The target is a type II toxin-antitoxin system PemK/MazF family toxin from Alphaproteobacteria.

Target sequence: MTFEPFDVVVLPFPYSDRLAEKRRPALVVSAAGMGASLERLWVAMITTDRDRRLFGDASIGDPDAAGLPAASIIRASKIATIELTHVVRRAGRLATADQDAARLALKACAGF

Starting binder sequence: MTLEEFLNSFSPRQREAAEKVLKEKLGENYKEKVKSPEELLKKFPQVMEKIAVSVFLIAEEEKQ

The two are predicted to dock like this:
């Protein structure tokens, strides 16, 4: 299973309550192949637009292309290292305009 | 895998970005502090996260 930049993936959340499994979307932000030998993937967290906004948040204008059921934001300030075997599935891929917005948000958070 | 092999897997510009992060976060003597990407993940996961984003942004520029 391989993933490319701007794929949206579904991850198991570390906390699941005792009766319901929580799954969270995340945006792939690692170059293709970077973590392959390490079995790792780097992601920016995706959350609902109901959360308090933070610097580096970017709204997803086309959630359907991303495979997301609701209005969502990319939280470019929240990068995580994920074990590749923990990815549940690829939900979709950001539309081009959303890729552009994500790139700008990531540049702002990385200090470019 | 050694740290040098890991860095050599990047394009020249991507490697430069990765080394810039390593020097910024770990100092000019970073090669004495970390010998492999596995050690980097274990000891300094946030440094690896910054490398990943920096390399990604360079890779995106290289597509254009």
């Amino acid at each position: 299973m391989t993933f490319e930049p701007f794929d949206v993936v579904v991850l198991p959340f570390p906390y699941s309550d005792r009766l319901a499994e929580k799954r969270r979307p995340a945006l792939v932000v690692s170059a293709a192949g970077m973590g392959a030998s390490l079995e790792r993937l780097w992601v920016a967290m995706i959350t609902t637009d109901r959360d308090r906004r933070l610097f580096g948040d970017a709204s997803i204008g086309d959630p359907d292309a991303a495979g997301l059921p609701a209005a969502s934001i990319i939280r470019a300030s929240k990068i995580a290292t994920i074990e590749l075997t923990h990815v549940v599935r690829r939900a979709g891929r950001l539309a081009t305009a959303d890729q552009d917005a994500a790139r700008l948000a990531l540049k702002a958070c990385a200090g470019f | 895998m050694t740290l040098e092999e890991f860095l050599n897997s990047f394009s020249p510009r991507q490697r430069e970005a990765a080394e810039k992060v390593l020097k910024e976060k770990l100092g000019e003597n970073y090669k004495e502090k970390v010998k492999s990407p596995e050690e980097l993940l274990k000891k300094f996961p946030q440094v690896m996260e910054k490398i990943a984003v920096s390399v990604f942004l360079i890779a995106e520029e290289e597509k254009q």

All structures and outcomes here are computed, not measured, with each change judged by how a predicted interface scores.

Step 1 makes two swaps in the starting binder, F10L and F56M, and gives a far poorer predicted binder. The binder's loop residue F10 rests against target M34, while F56, in its fourth helix, fits among target P5, F6, V29, S30 and L106. Both aromatic rings go at once, and the variant cannot be placed reliably. The starting design remains the baseline.

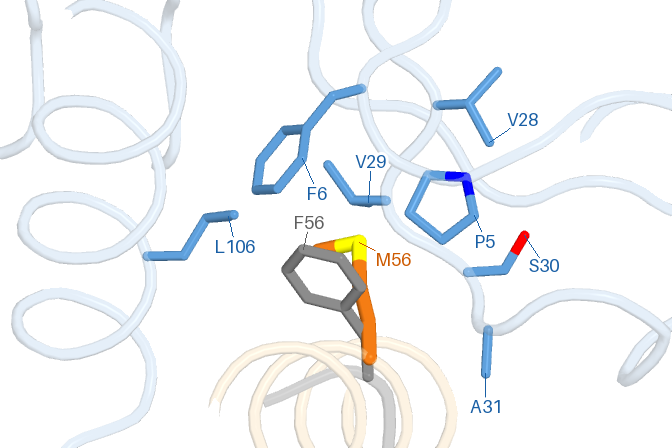
F56M overlaid on the baseline pose near target P5, F6, V29 and L106, with the old side chain gray, the new one orange and target residues blue. Throughout, dashed lines are the polar contacts of just the one model drawn; the text goes by what most predictions agree on, which may be fewer bonds.

Step 2, F6Q with P37G, ranks far worse and is dropped. The binder's F6, in its first helix, grazes target M34 and L38, and P37, in its third, lies against L38. No dependable pose emerges. A polar glutamine and a flexible glycine may weaken this greasy patch or the binder's own fold.

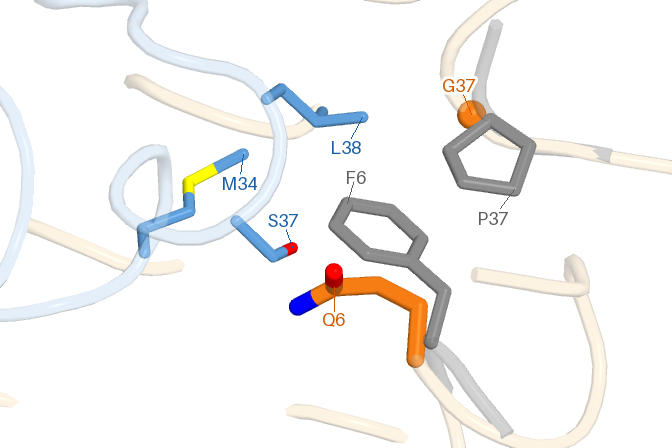
F6Q and P37G overlaid on the baseline pose beside target M34, S37 and L38.

Step 3 pairs L57Q with E60D and is predicted to bind far more weakly. In the baseline's fourth helix, L57 meets target L106, K107 and F112, and E60 touches target F6 and forms a salt bridge with R103. The variant's placement is uncertain, but glutamine plausibly suits the leucine's nonpolar contacts poorly, and aspartate keeps the charge with less reach.

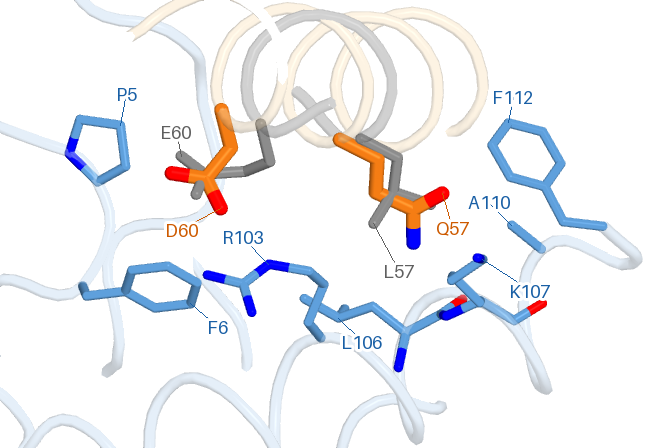
L57Q and E60D overlaid on the baseline pose with target F6, R103, L106 and F112.

In step 4, E49K and F56Y together are far inferior by the score. Binder E49, also in the fourth helix, lies against target W42 and I79 and hydrogen-bonds to T81. Lysine reverses its charge, while tyrosine brings a hydroxyl to the largely nonpolar site around position 56. Either could hurt, and there is no trustworthy pose to decide between them.

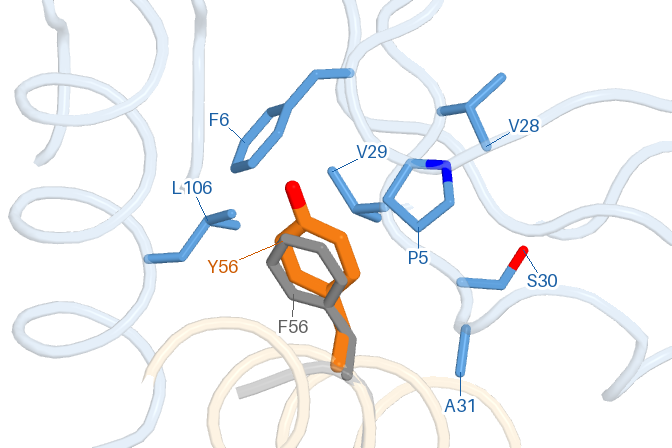
F56Y overlaid on the baseline pose among target P5, F6, V29 and L106.

Step 5, E49P with S54T, ranks better and becomes the baseline. Proline gives up the hydrogen bond to target T81 but keeps W42 and I79, neighbours that may prefer an uncharged ring. Threonine meets target F112 as serine did, with an extra methyl group. In the binder's third helix, E38 gains a salt bridge to target R40, and L41 now leans on that arginine. Neither swap can be credited alone.

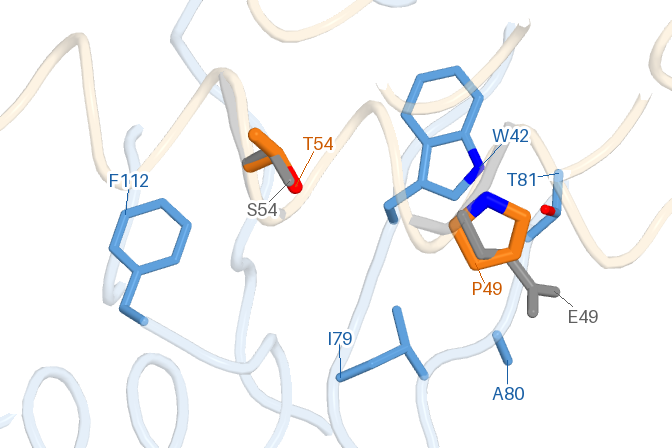
E49P and S54T with target W42, I79, T81 and F112.

Step 6 combines F56Y and L57D, which are predicted to be strongly deleterious. The ring among target P5, F6, V29, S30 and L106 gains a hydroxyl, and the leucine against target L106, K107 and F112 becomes a short acid. No convincing complex forms, perhaps because burying polar groups here is costly.

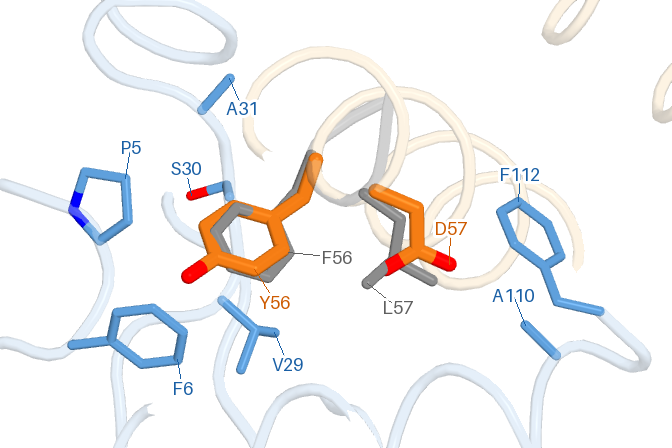
F56Y and L57D overlaid on the baseline pose near target F6, V29 and F112.

With F44H and F56M, step 7 is a far poorer predicted binder. Binder loop position 44 has no lasting target contact before or after. M56 keeps target P5, F6, V29 and S30 but loses L106. Binder L57 picks up target R103 and binder E60 picks up target F6, while binder E38 leaves target L38. These modest shifts do not explain so large a drop.

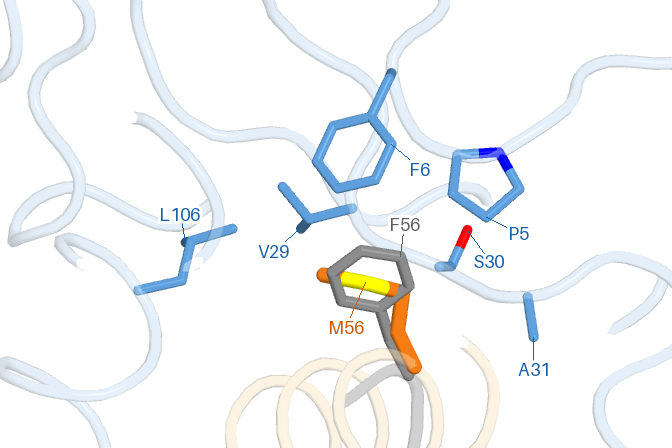
F56M with target P5, F6, V29, S30 and L106.

Step 8, F56V plus E60M, ranks far worse than the baseline. Valine is probably too short to span the site from target P5 to L106 as phenylalanine does, and methionine cannot replace the salt bridge to target R103. The binder's position is left unresolved.

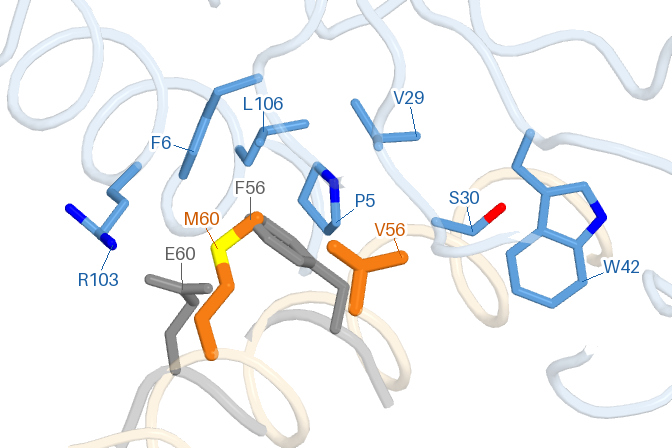
F56V and E60M with target F6, V29, R103 and L106.

Step 9 tries F56V with M1Q and is predicted to bind much more weakly. The binder's terminal M1 touches target S37 in the baseline, and the variant has no reliable pose. Sharing a large loss with step 8 casts suspicion on the small valine, though it is never tested alone.

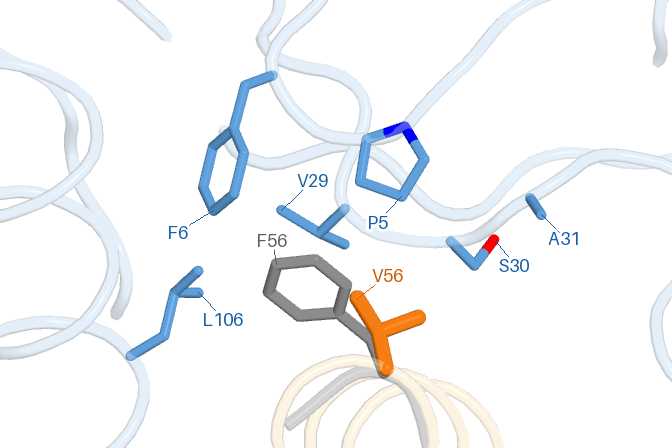
F56V with target P5, F6, V29 and L106.

F6Y and L41F make step 10 far inferior by the score. Binder F6 only brushes target M34 and L38, and binder L41 sits against target R40. Both replacements are larger and might crowd the interface or the binder's core, but the prediction is too uncertain to tell.

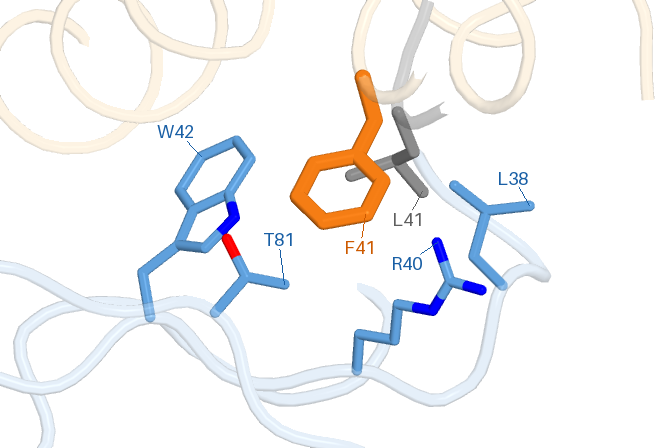
L41F with target L38, R40, W42 and T81.

Step 11, M48L with V53I, ranks worse, so the baseline stands. Both positions are in the binder's fourth helix. Leucine retains methionine's contact with target W42. Isoleucine keeps valine's contact with target I79 but trades L106 for V29. Since both positions stay hydrophobic, the cost may lie in shape.

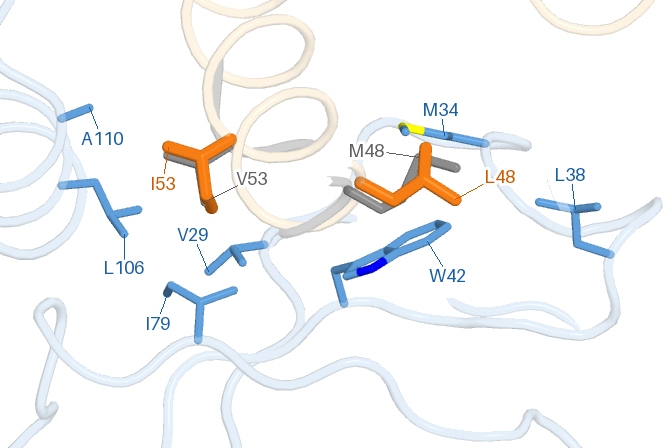
M48L and V53I with target V29, W42, I79 and L106.

Step 12 introduces K50R and L57Y and yields a much poorer predicted binder. Binder K50, in the fourth helix, only skims target A110, and arginine preserves its charge. Tyrosine may be too bulky for the leucine's place by target L106, K107 and F112, although no credible pose is available to show this.

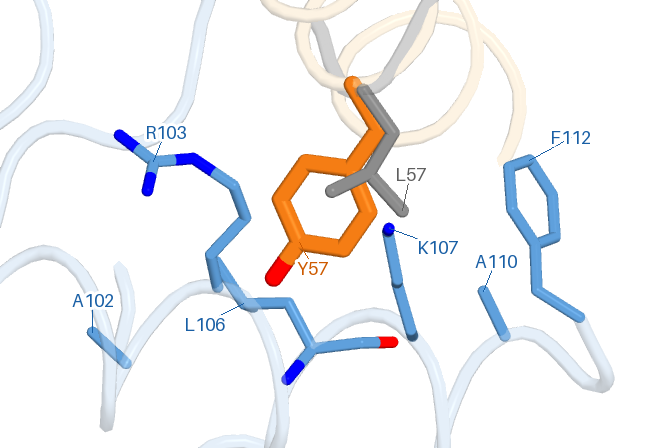
L57Y overlaid on the baseline pose near target L106, K107 and F112.

Step 13, K50L with F56M, is far superior by the score and becomes the baseline. Leucine settles against target A110, a nonpolar neighbour that lysine hardly reached. M56 keeps target P5, F6, V29 and S30 and exchanges L106 for A31, while binder V53 gains target V29. F56M also appears in the large losses of steps 1 and 7, so the gain may come from L50, or methionine's value may depend on its partners.

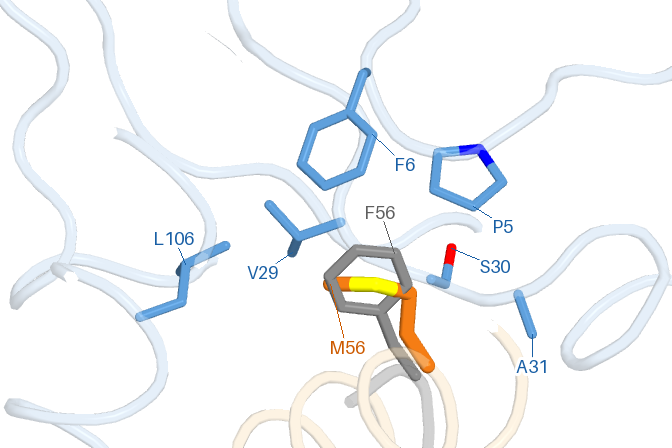
F56M with target P5, F6, V29, S30 and A31.

In step 14, A52M and E60M are predicted to be highly deleterious. Binder A52 nestles against target M34 and W42, where a long side chain may not fit. Binder E60 touches target F6 and pairs with R103, and methionine removes the charge for that pairing. The variant finds no well-defined position.

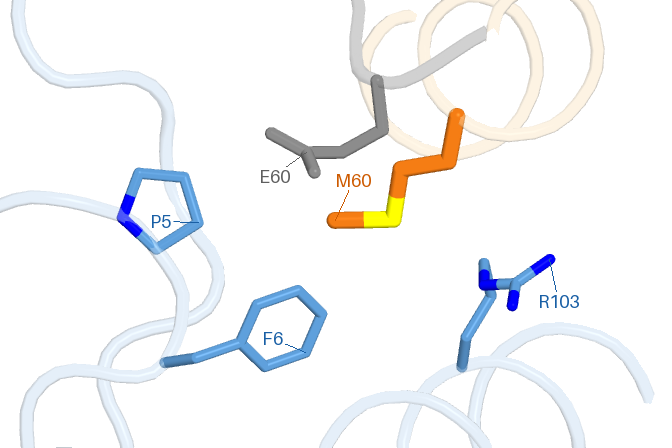
E60M with target P5, F6 and R103.

Step 15, F10Y and P49Q, ranks far below the baseline. The swaps add a hydroxyl to the ring against target M34 and put a flexible amide in place of the proline against target W42 and I79. Added polarity may be unwelcome at either spot, but the resulting pose is unreliable.

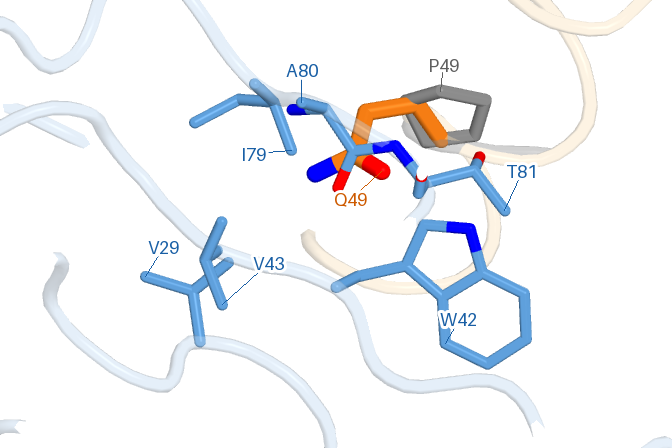
P49Q overlaid on the baseline pose near target W42, I79 and T81.

Step 16 brings A59N and E60F and is predicted to bind far more weakly. Binder A59, in the fourth helix, lightly touches target A31, and asparagine is larger and less suited to a helix. Phenylalanine at 60 forfeits the salt bridge to target R103. The complex is not predicted with any certainty.

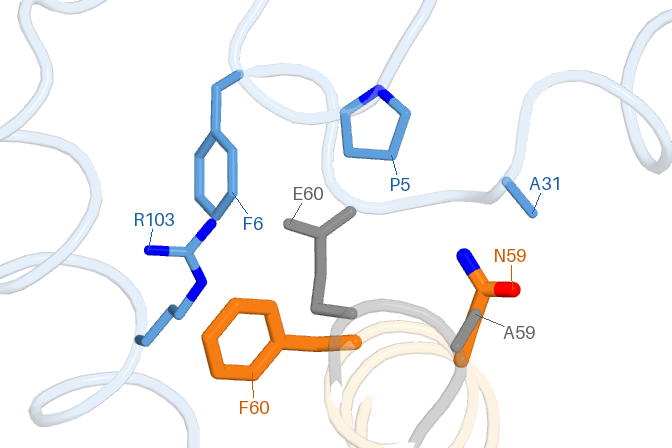
A59N and E60F with target F6, A31 and R103.

P49A and the reversion M56F leave step 17 far inferior by the score. Alanine keeps target I79 but loses W42, whereas phenylalanine touches the same target residues as methionine. Binder E61 gains a salt bridge to target K107, but binder E38 loses its bridge to R40 and binder V53 loses target V29. L50 is still present, so it does not secure the advantage by itself; P49, M56 or both appear to matter.

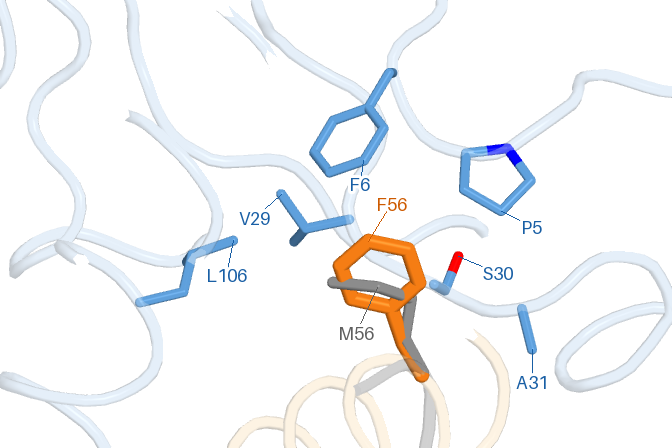
M56F with target P5, F6, V29, S30 and A31.

Step 18, L41V with M56L, is a far poorer predicted binder. Valine shortens the side chain against target R40, and branched leucine may not follow methionine's path among target P5, F6, V29, S30 and A31. With no dependable pose, the cause stays open.

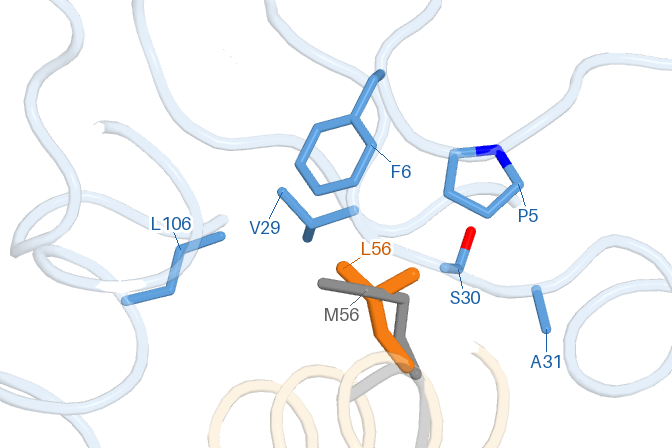
M56L with target P5, F6, V29, S30 and A31.

The best design overall is that of step 13, carrying E49P, K50L, S54T and F56M. It ranks far better than the start, and its interface is predicted with confidence.

Final binder sequence: MTLEEFLNSFSPRQREAAEKVLKEKLGENYKEKVKSPEELLKKFPQVMPLIAVTVMLIAEEEKQ

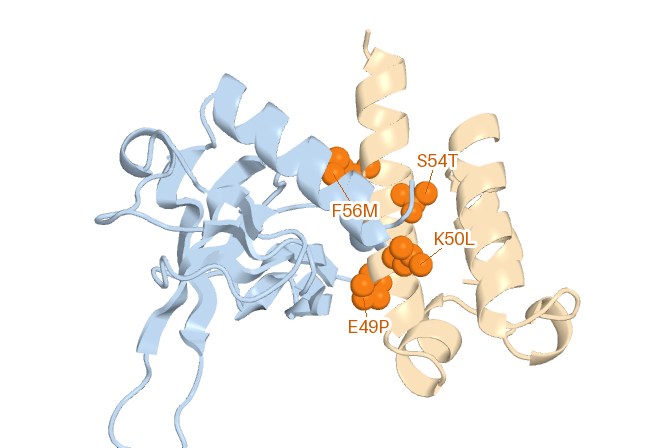
The final complex, with the target pale blue, the binder pale orange and side chains that differ from the start as orange spheres.

The predictions favor a largely nonpolar face on the binder's fourth helix, with side chains closely matched in size to the target. M48, P49 and a small A52 cover target W42, and V53 sits among target V29, I79 and L106. L50 meets target A110, while T54, L57 and I58 gather around target F112. At 56, methionine is favored against target P5, F6 and V29 to A31, at least alongside P49 and L50.

Around this face, the favored design keeps binder F10 on target M34, binder P37 on target L38 and binder L41 on target R40. Two glutamates answer the target's arginines, E38 pairing with R40 and E60 with R103.

The predictions argue against polar or aromatic replacements at binder position 57, valine, leucine or tyrosine at 56, extra bulk at 52, and shortening or neutralizing E60. Because every step changes two residues, these cautions describe the pairs tried, and the share of each swap is an inference.